# Reviewing a minibinder against a Eubacteriales ATP-binding protein

## The starting design

The starting design is an 87-residue minibinder that meets its target mainly through its third and fourth helices. The target is an ATP-binding protein from Eubacteriales, possibly a single domain of it. Every structure and outcome described here is computed, and none is measured.

Target sequence: MTLNKFSVTADLDYSPESIDSFINICEGLISCITNDSSAKYFLKTAVDELSVNSIQHGYLKKSGKIRVCIERREDKIYLEIADHGIGIDPSAVNINREAQTEEDLQPNGWAMAILNRISNGVSIRSNHPRGAIVSLSINLPFNH

Starting binder: MDEEEKELLKEIEEALDKVDTSNFSEEDKRAVKEVKEKLEKGNIKKSDYILFYVVAKIIIKENPGGEDAEKVEKAIYKYFRYVYKQQ

Structure prediction before any mutation:
């Protein structure tokens, strides 16, 4: 039996050690809210990719804070990651399932497209006073 | 599944079979084994795409710049390009 209602919000300072430790903790939390192996792979990958994205692109590989929210409400799991970096132009992110070119074969371009395709969709919006908020959700049972 | 999709999946399977995974962690070996099993059975679901992506990342991490690792990565992304066009 897993938790049908759960919410955690965590703030962390950017560092390789804090990010890795947080992702491991999130894996444990994810296991508390679902036993679906595909959902667990997806959510772990999403936390990892979105957190790294904030560091690499939001903060240009420099120090910064990220906020991670993981929430389950009934049969939906929500994930949100927010930063205070330089922000993201949503039109420049290749999350559109229909926009496929040879350039889309680059390794670091596929994570967002996959996350968008197999979730309820990836939402990217501005954070205040600056930065980006990236969010998504999945339904349980997850498509496996 | 059409014949092109079958050929792309076979390309992934063949490339993956050439990678030495003996030094991978048990978790990473399990991920690779799961992909191989799904490829053998042929019942690939959309939710399996994340597992293929994860395996590509694992293999590149363990064999940076390796020819066999790059072949697996390219085969997986080529499959993604194909299936994304079908939708």

On binder helix 3, I50, L51 and Y53 cover a target patch that includes Y41, F42, T45 and I114, while K57 pairs with target E49. On helix 4, Y77, F80, R81 and Y84 surround target W110, with Y84 extending to R117. Helix 2 adds polar contacts with target Y41 and K44.

## Step 1: V to Q at position 54, E to K at 73, R to K at 81, Y to F at 84

This set comes out ahead in the prediction and becomes the best design so far. Binder F84 gives up the tyrosine's hydrogen bonds to the target backbone but still lies against A113, I114 and R117, and its own backbone bonds to R117. Position 81 moves from target W110 to A99, K73 settles against target P107, and Q54 remains marginal. No single substitution can be credited.

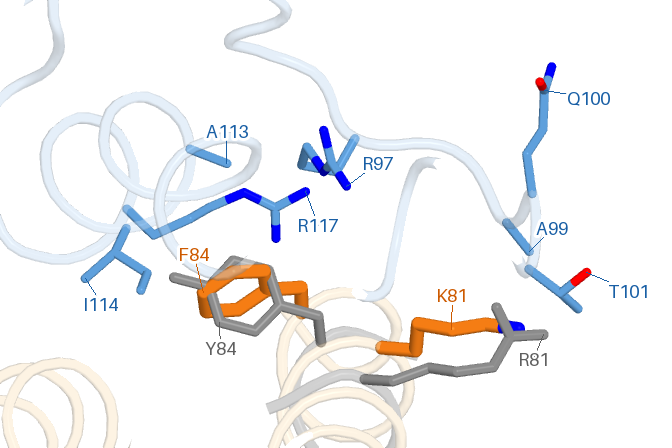
Binder Y84F and R81K near target A99, A113, I114 and R117, with old side chains gray, new ones orange and target residues blue. Throughout, dashed lines are the polar contacts of just the one model drawn; the discussion ignores those that don't recur across predictions.

## Step 2: K to R at position 46

Arginine scores level with the best design so far and is not kept. The contact shifts from target I118 to H144, adding a backbone hydrogen bond, while the charge near target R117 stays positive.

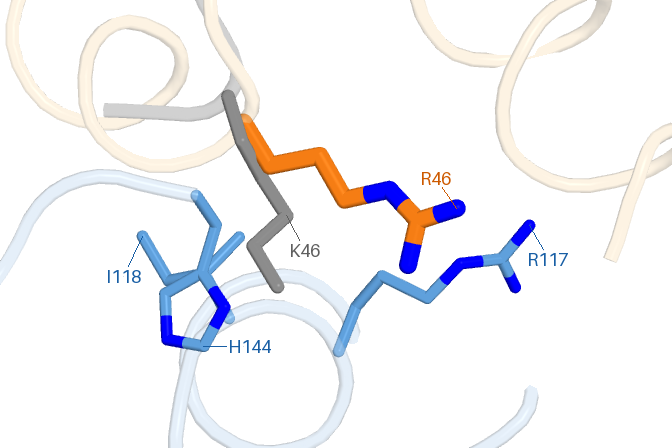
Binder K46R with target R117, I118 and H144.

## Step 3: Y to W at position 77

Predicted affinity holds steady, so tyrosine stays. Both rings rest on target L105 and W110, and the larger one finds no new partner.

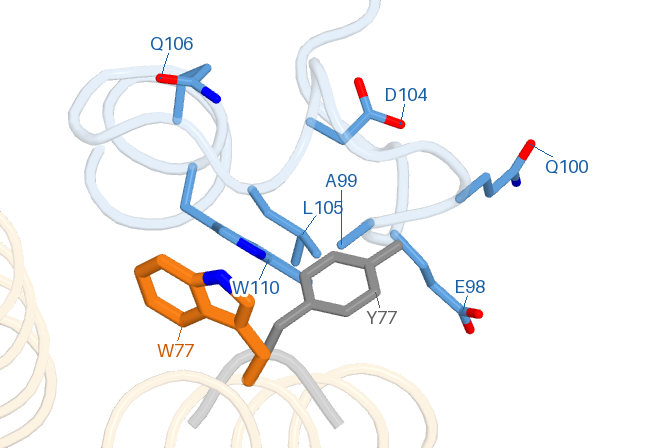
Binder Y77W with target L105, Q106 and W110.

## Step 4: I to L at position 50

The prediction is a tie, and isoleucine remains. Leucine adds target F42 and I114 to the existing contacts with Y41, T45 and I118, but binder I60 and K73 lose touch with target P107, possibly offsetting any benefit.

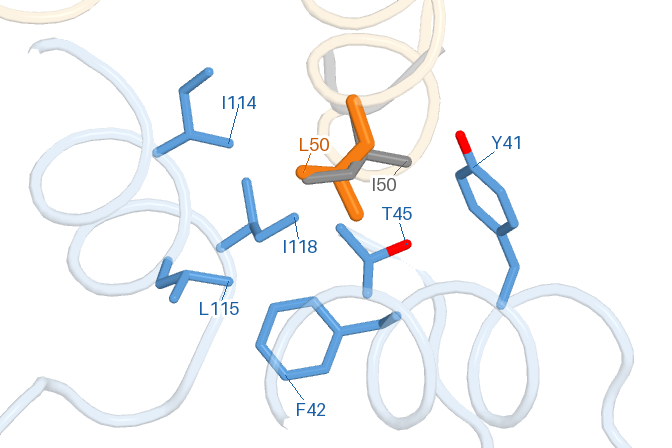
Binder I50L with target Y41, F42, T45, I114 and I118.

## Step 5: L to V at position 51

Valine performs about equally in silico and is set aside. It still reaches target Y41, so a shorter hydrophobic side chain seems sufficient.

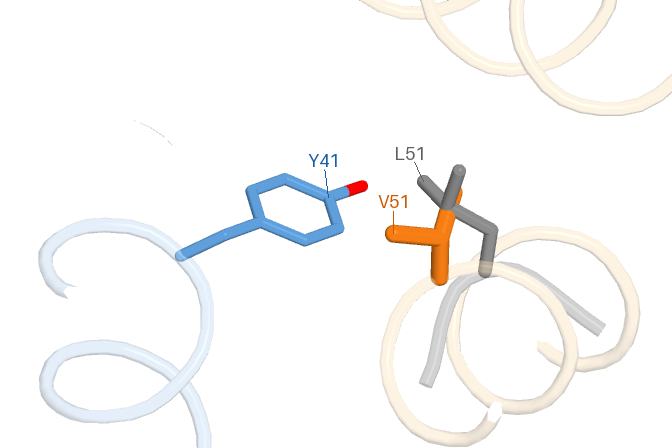
Binder L51V with target Y41.

## Step 6: S to A at position 47, I to L at 50, F to N at 80, F to Q at 84

The variant scores far below the best design so far and is dropped, with no reliable placement on the target. L50 was tolerated alone. The likelier cause is replacing the two phenylalanines that cover target W110, I114 and R117 with polar amides, though neither change is isolated.

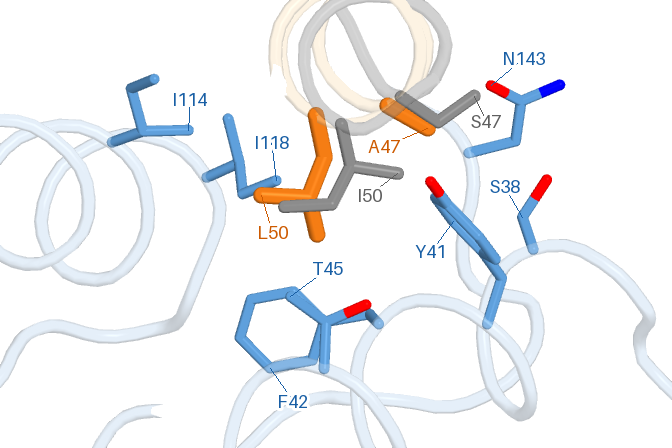
Binder I50L and S47A with target Y41, F42, I114 and N143.

## Step 7: I to K at position 50

Predicted affinity decreases sharply, and lysine is rejected. Isoleucine sits against target Y41, T45 and I118, whereas the variant has no dependable binding mode. Burying a charge in this largely nonpolar patch is probably too costly.

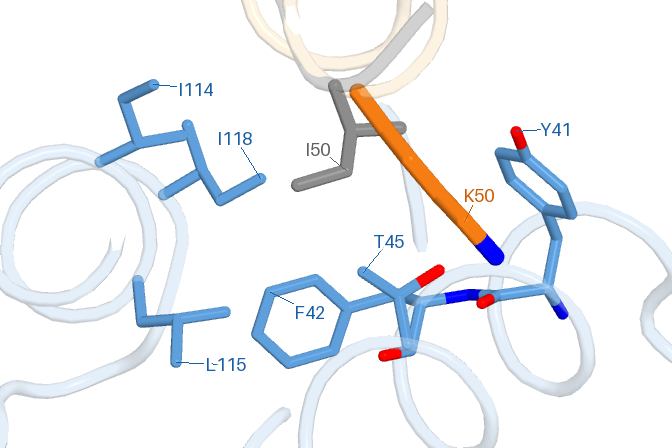
Binder I50K, laid onto the earlier design's pose, with target Y41, F42, T45 and I118.

## Step 8: Q to K at position 54

By the score, little changes, and glutamine stays. It only grazes target Y41 and T45, and lysine merely brushes Y41, so little seems to be at stake.

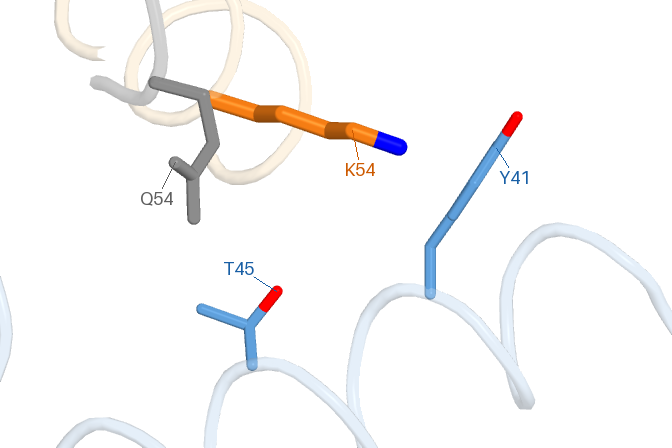
Binder Q54K with target Y41 and T45.

## Step 9: K to F at position 57

Phenylalanine underperforms badly in silico and is discarded. The lysine's salt bridge to target E49 is removed, and the complex can no longer be modelled with confidence. This acidic spot appears to need a positive partner, which a ring cannot supply.

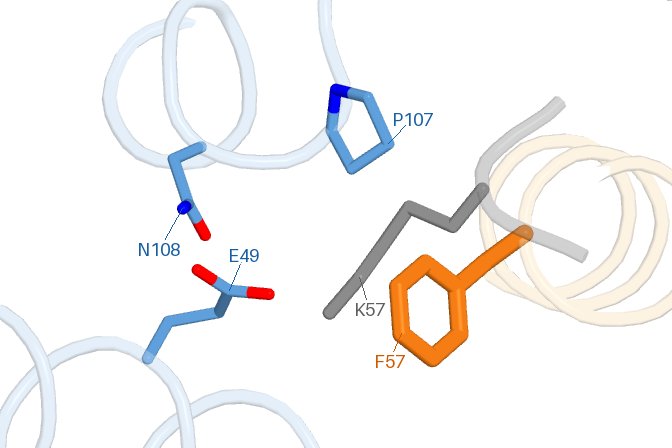
Binder K57F with target E49, P107 and N108.

## Step 10: S to H at position 47

Histidine comes out even in the prediction and is not adopted. Serine's contact with target F142 gives way to glancing ones with S38, I118, F142 and H144, suggesting spare room but little to grip.

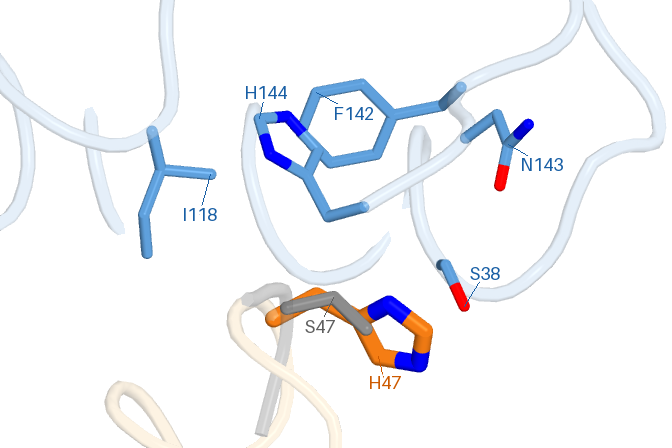
Binder S47H with target S38, I118, F142 and H144.

## Step 11: K to F at position 81

Predicted affinity is essentially unchanged, so lysine is retained. The ring keeps target A99 and adds L105, while binder I60 and K73 part from target P107.

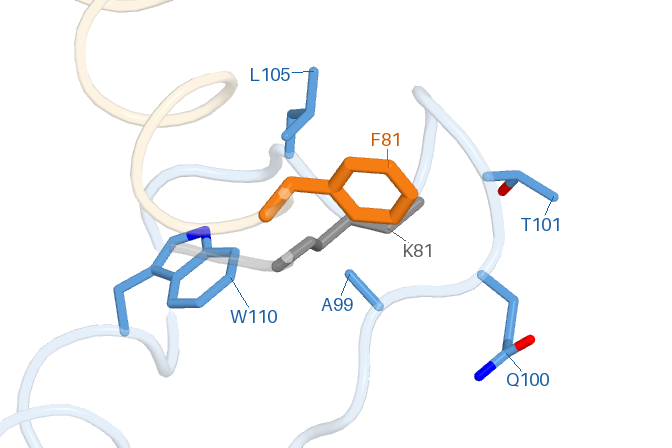
Binder K81F with target A99, L105 and W110.

## Step 12: K to R at position 45

The two designs score alike, and lysine stays. In this binder loop, lysine leans on target N143, whereas arginine hydrogen-bonds to it and touches H144. The target's tail may be too exposed for that bond to matter.

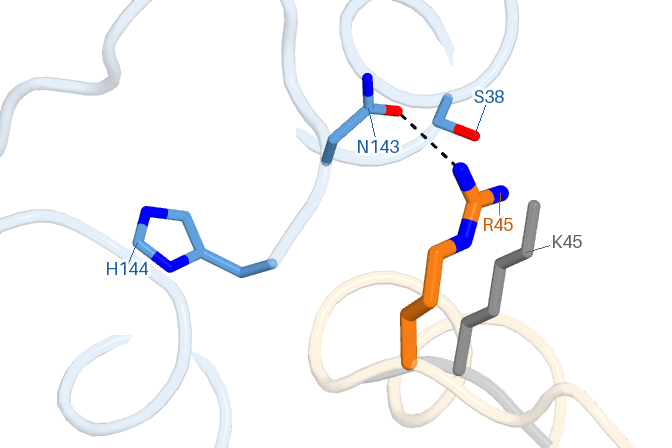
Binder K45R with target N143 and H144.

## Step 13: K to N at position 46, Y to F at 53, F to P at 80, F to D at 84

This combination is far inferior by the score and is abandoned, with no trustworthy pose. It removes binder Y53's hydrogen bond to target E49, puts proline inside helix 4, and replaces a ring beside target I114 with a charge. Any of these could contribute.

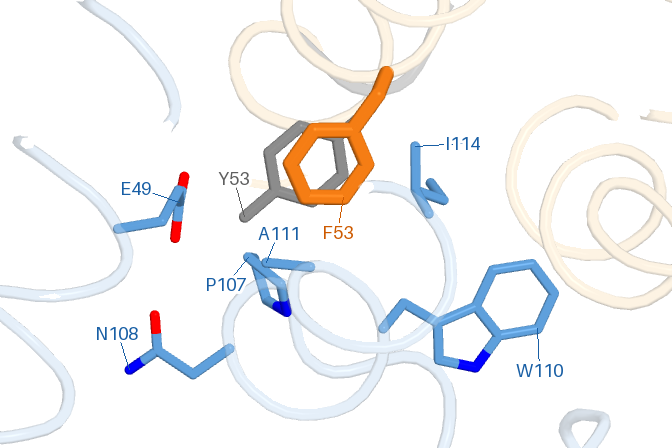
Binder Y53F with target E49, P107, A111 and I114.

## Step 14: Q to E at position 54

Glutamate neither gains nor loses in the prediction and is not kept. It turns a faint contact with target T45 into a hydrogen bond, which may only repay the cost of shedding water.

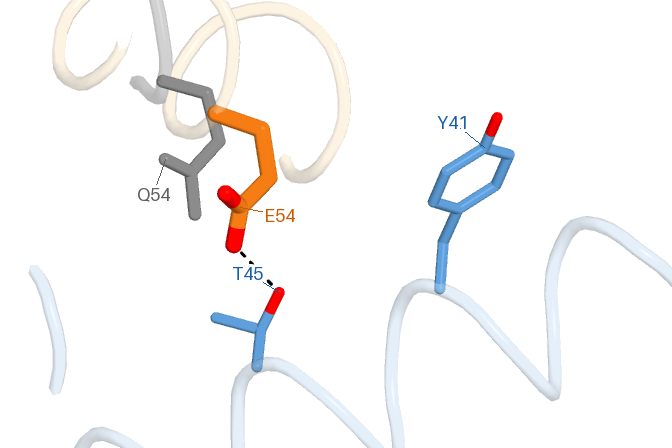
Binder Q54E with target Y41 and T45.

## Step 15: K to E at position 46

Predicted affinity increases, making this the best design so far. Lysine lay against target I118, while glutamate forms a salt bridge with target R117. Since arginine here made no difference, charge reversal is the likely reason.

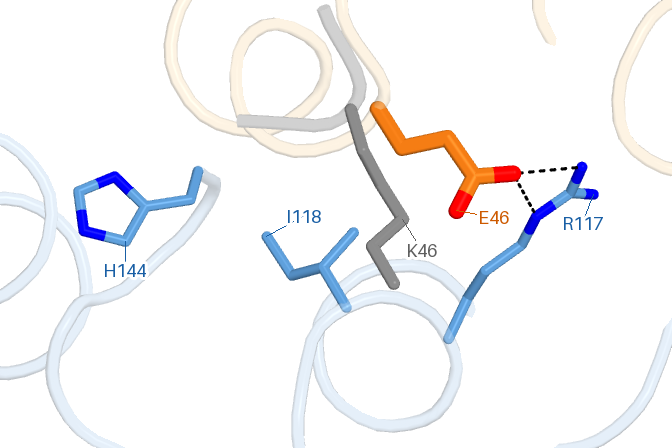
Binder K46E with target R117, I118 and H144.

## Step 16: E to D at position 46, L to E at 51, Y to K at 77, F to L at 84

The set falls far behind in the prediction and is not carried forward. Binder D46 still pairs with target R117, and E51 brings a charge against target Y41. K77 and L84 both lose target W110, and L84 also loses I114. Thinner hydrophobic coverage is a plausible cause, but the effects cannot be separated.

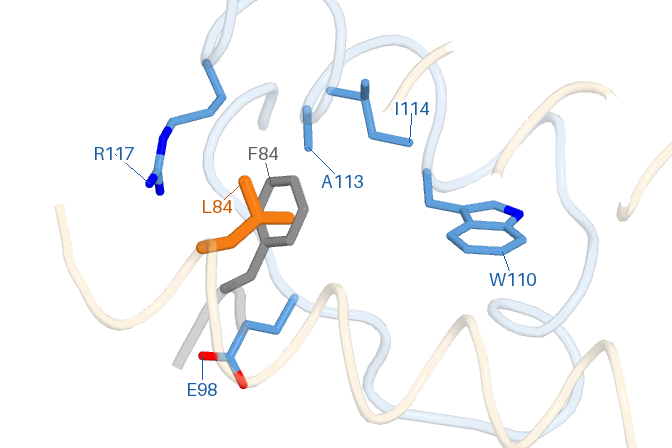
Binder F84L with target W110, A113, I114 and R117.

## Step 17: Y to D at position 77

Aspartate roughly matches the best design so far in silico, so tyrosine remains. It loses target Q106 but keeps L105 and W110, hydrogen-bonding to the latter. An aromatic ring is apparently optional here.

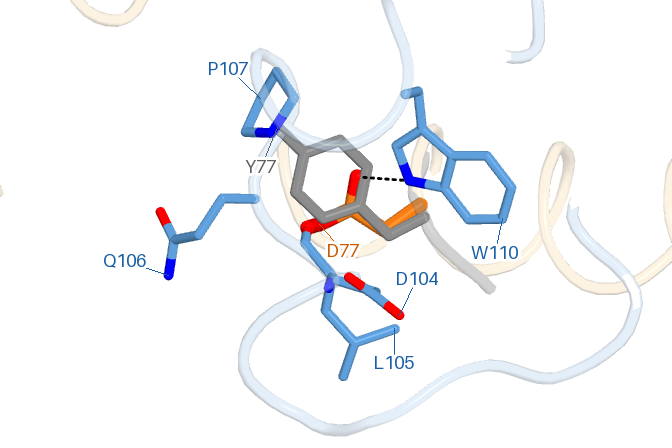
Binder Y77D with target L105, Q106 and W110.

## Step 18: K to S at position 85

The score hardly moves, and serine is passed over. Neither side chain makes lasting contact with the target.

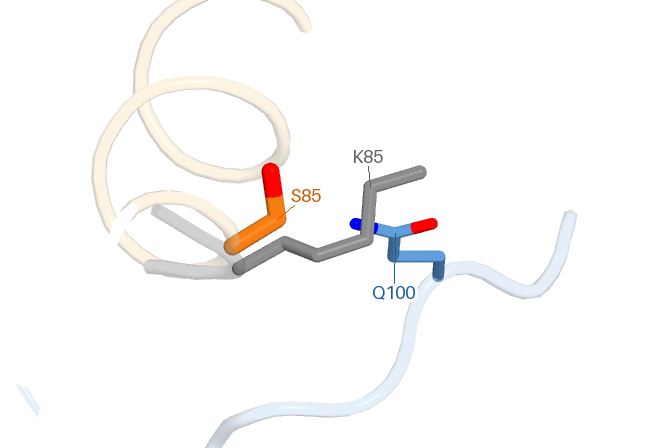
Binder K85S with target Q100.

## Step 19: I to P at position 50

Proline comes out far ahead in the prediction and is kept. In the best design so far, isoleucine's only firm contact is target T45, whereas proline nestles among target Y41, F42, I114 and I118. Binder A31 also gains target Y41, and E34 bonds to target S37, although binder E27 loses its salt bridge to target K44.

Proline often disrupts helices, but near the start of helix 3 its compact ring may let the binder seat more closely. Leucine reached the same residues without benefit in step 4, so the contacts alone do not explain the gain.

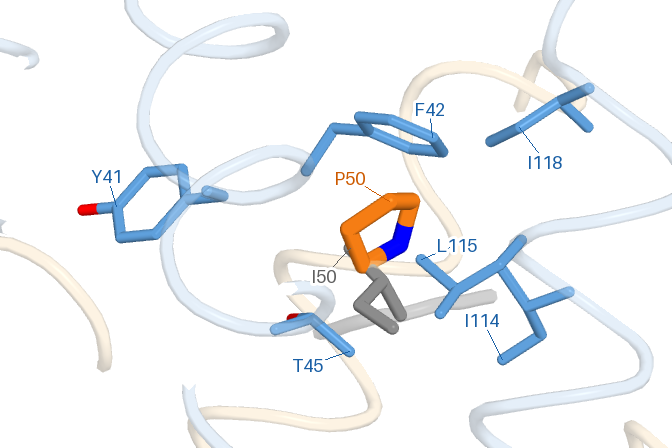
Binder I50P with target Y41, F42, I114 and I118.

## The final design

The best design overall carries the substitutions from steps 1, 15 and 19. It scores far above the start, with a confidently predicted interface. Binder K57 now pairs with target D48, and Q54 hydrogen-bonds to target T45 and D48.

Final binder: MDEEEKELLKEIEEALDKVDTSNFSEEDKRAVKEVKEKLEKGNIKESDYPLFYQVAKIIIKENPGGEDAEKVKKAIYKYFKYVFKQQ

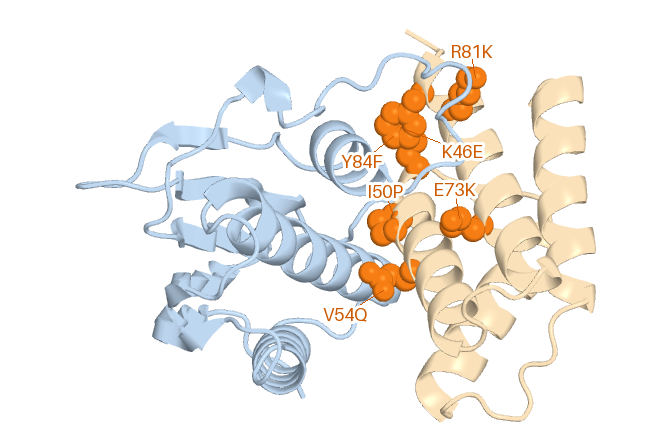
The final complex, with the target pale blue, the binder pale orange and side chains that differ from the start as orange spheres.

## What this target wants

The predictions favor a hydrophobic center flanked by matched charges. Binder position 50 does best with compact, nonpolar proline against target Y41, F42, I114 and I118, supported by L51 and Y53. Phenylalanines at binder 80 and 84 cover target W110 and I114, though the case for them rests on combined substitutions. Binder 46 favors glutamate opposite target R117, and 57 favors lysine opposite target D48 or E49.

Binder positions 45, 47, 51, 54, 77, 81 and 85 tolerate the single changes tried, and extra contacts there bring no predicted gain. The predictions argue against a buried charge at 50, against trading the salt bridge at 57 for a ring, and, less directly, against stripping the aromatic side chains from 80 and 84.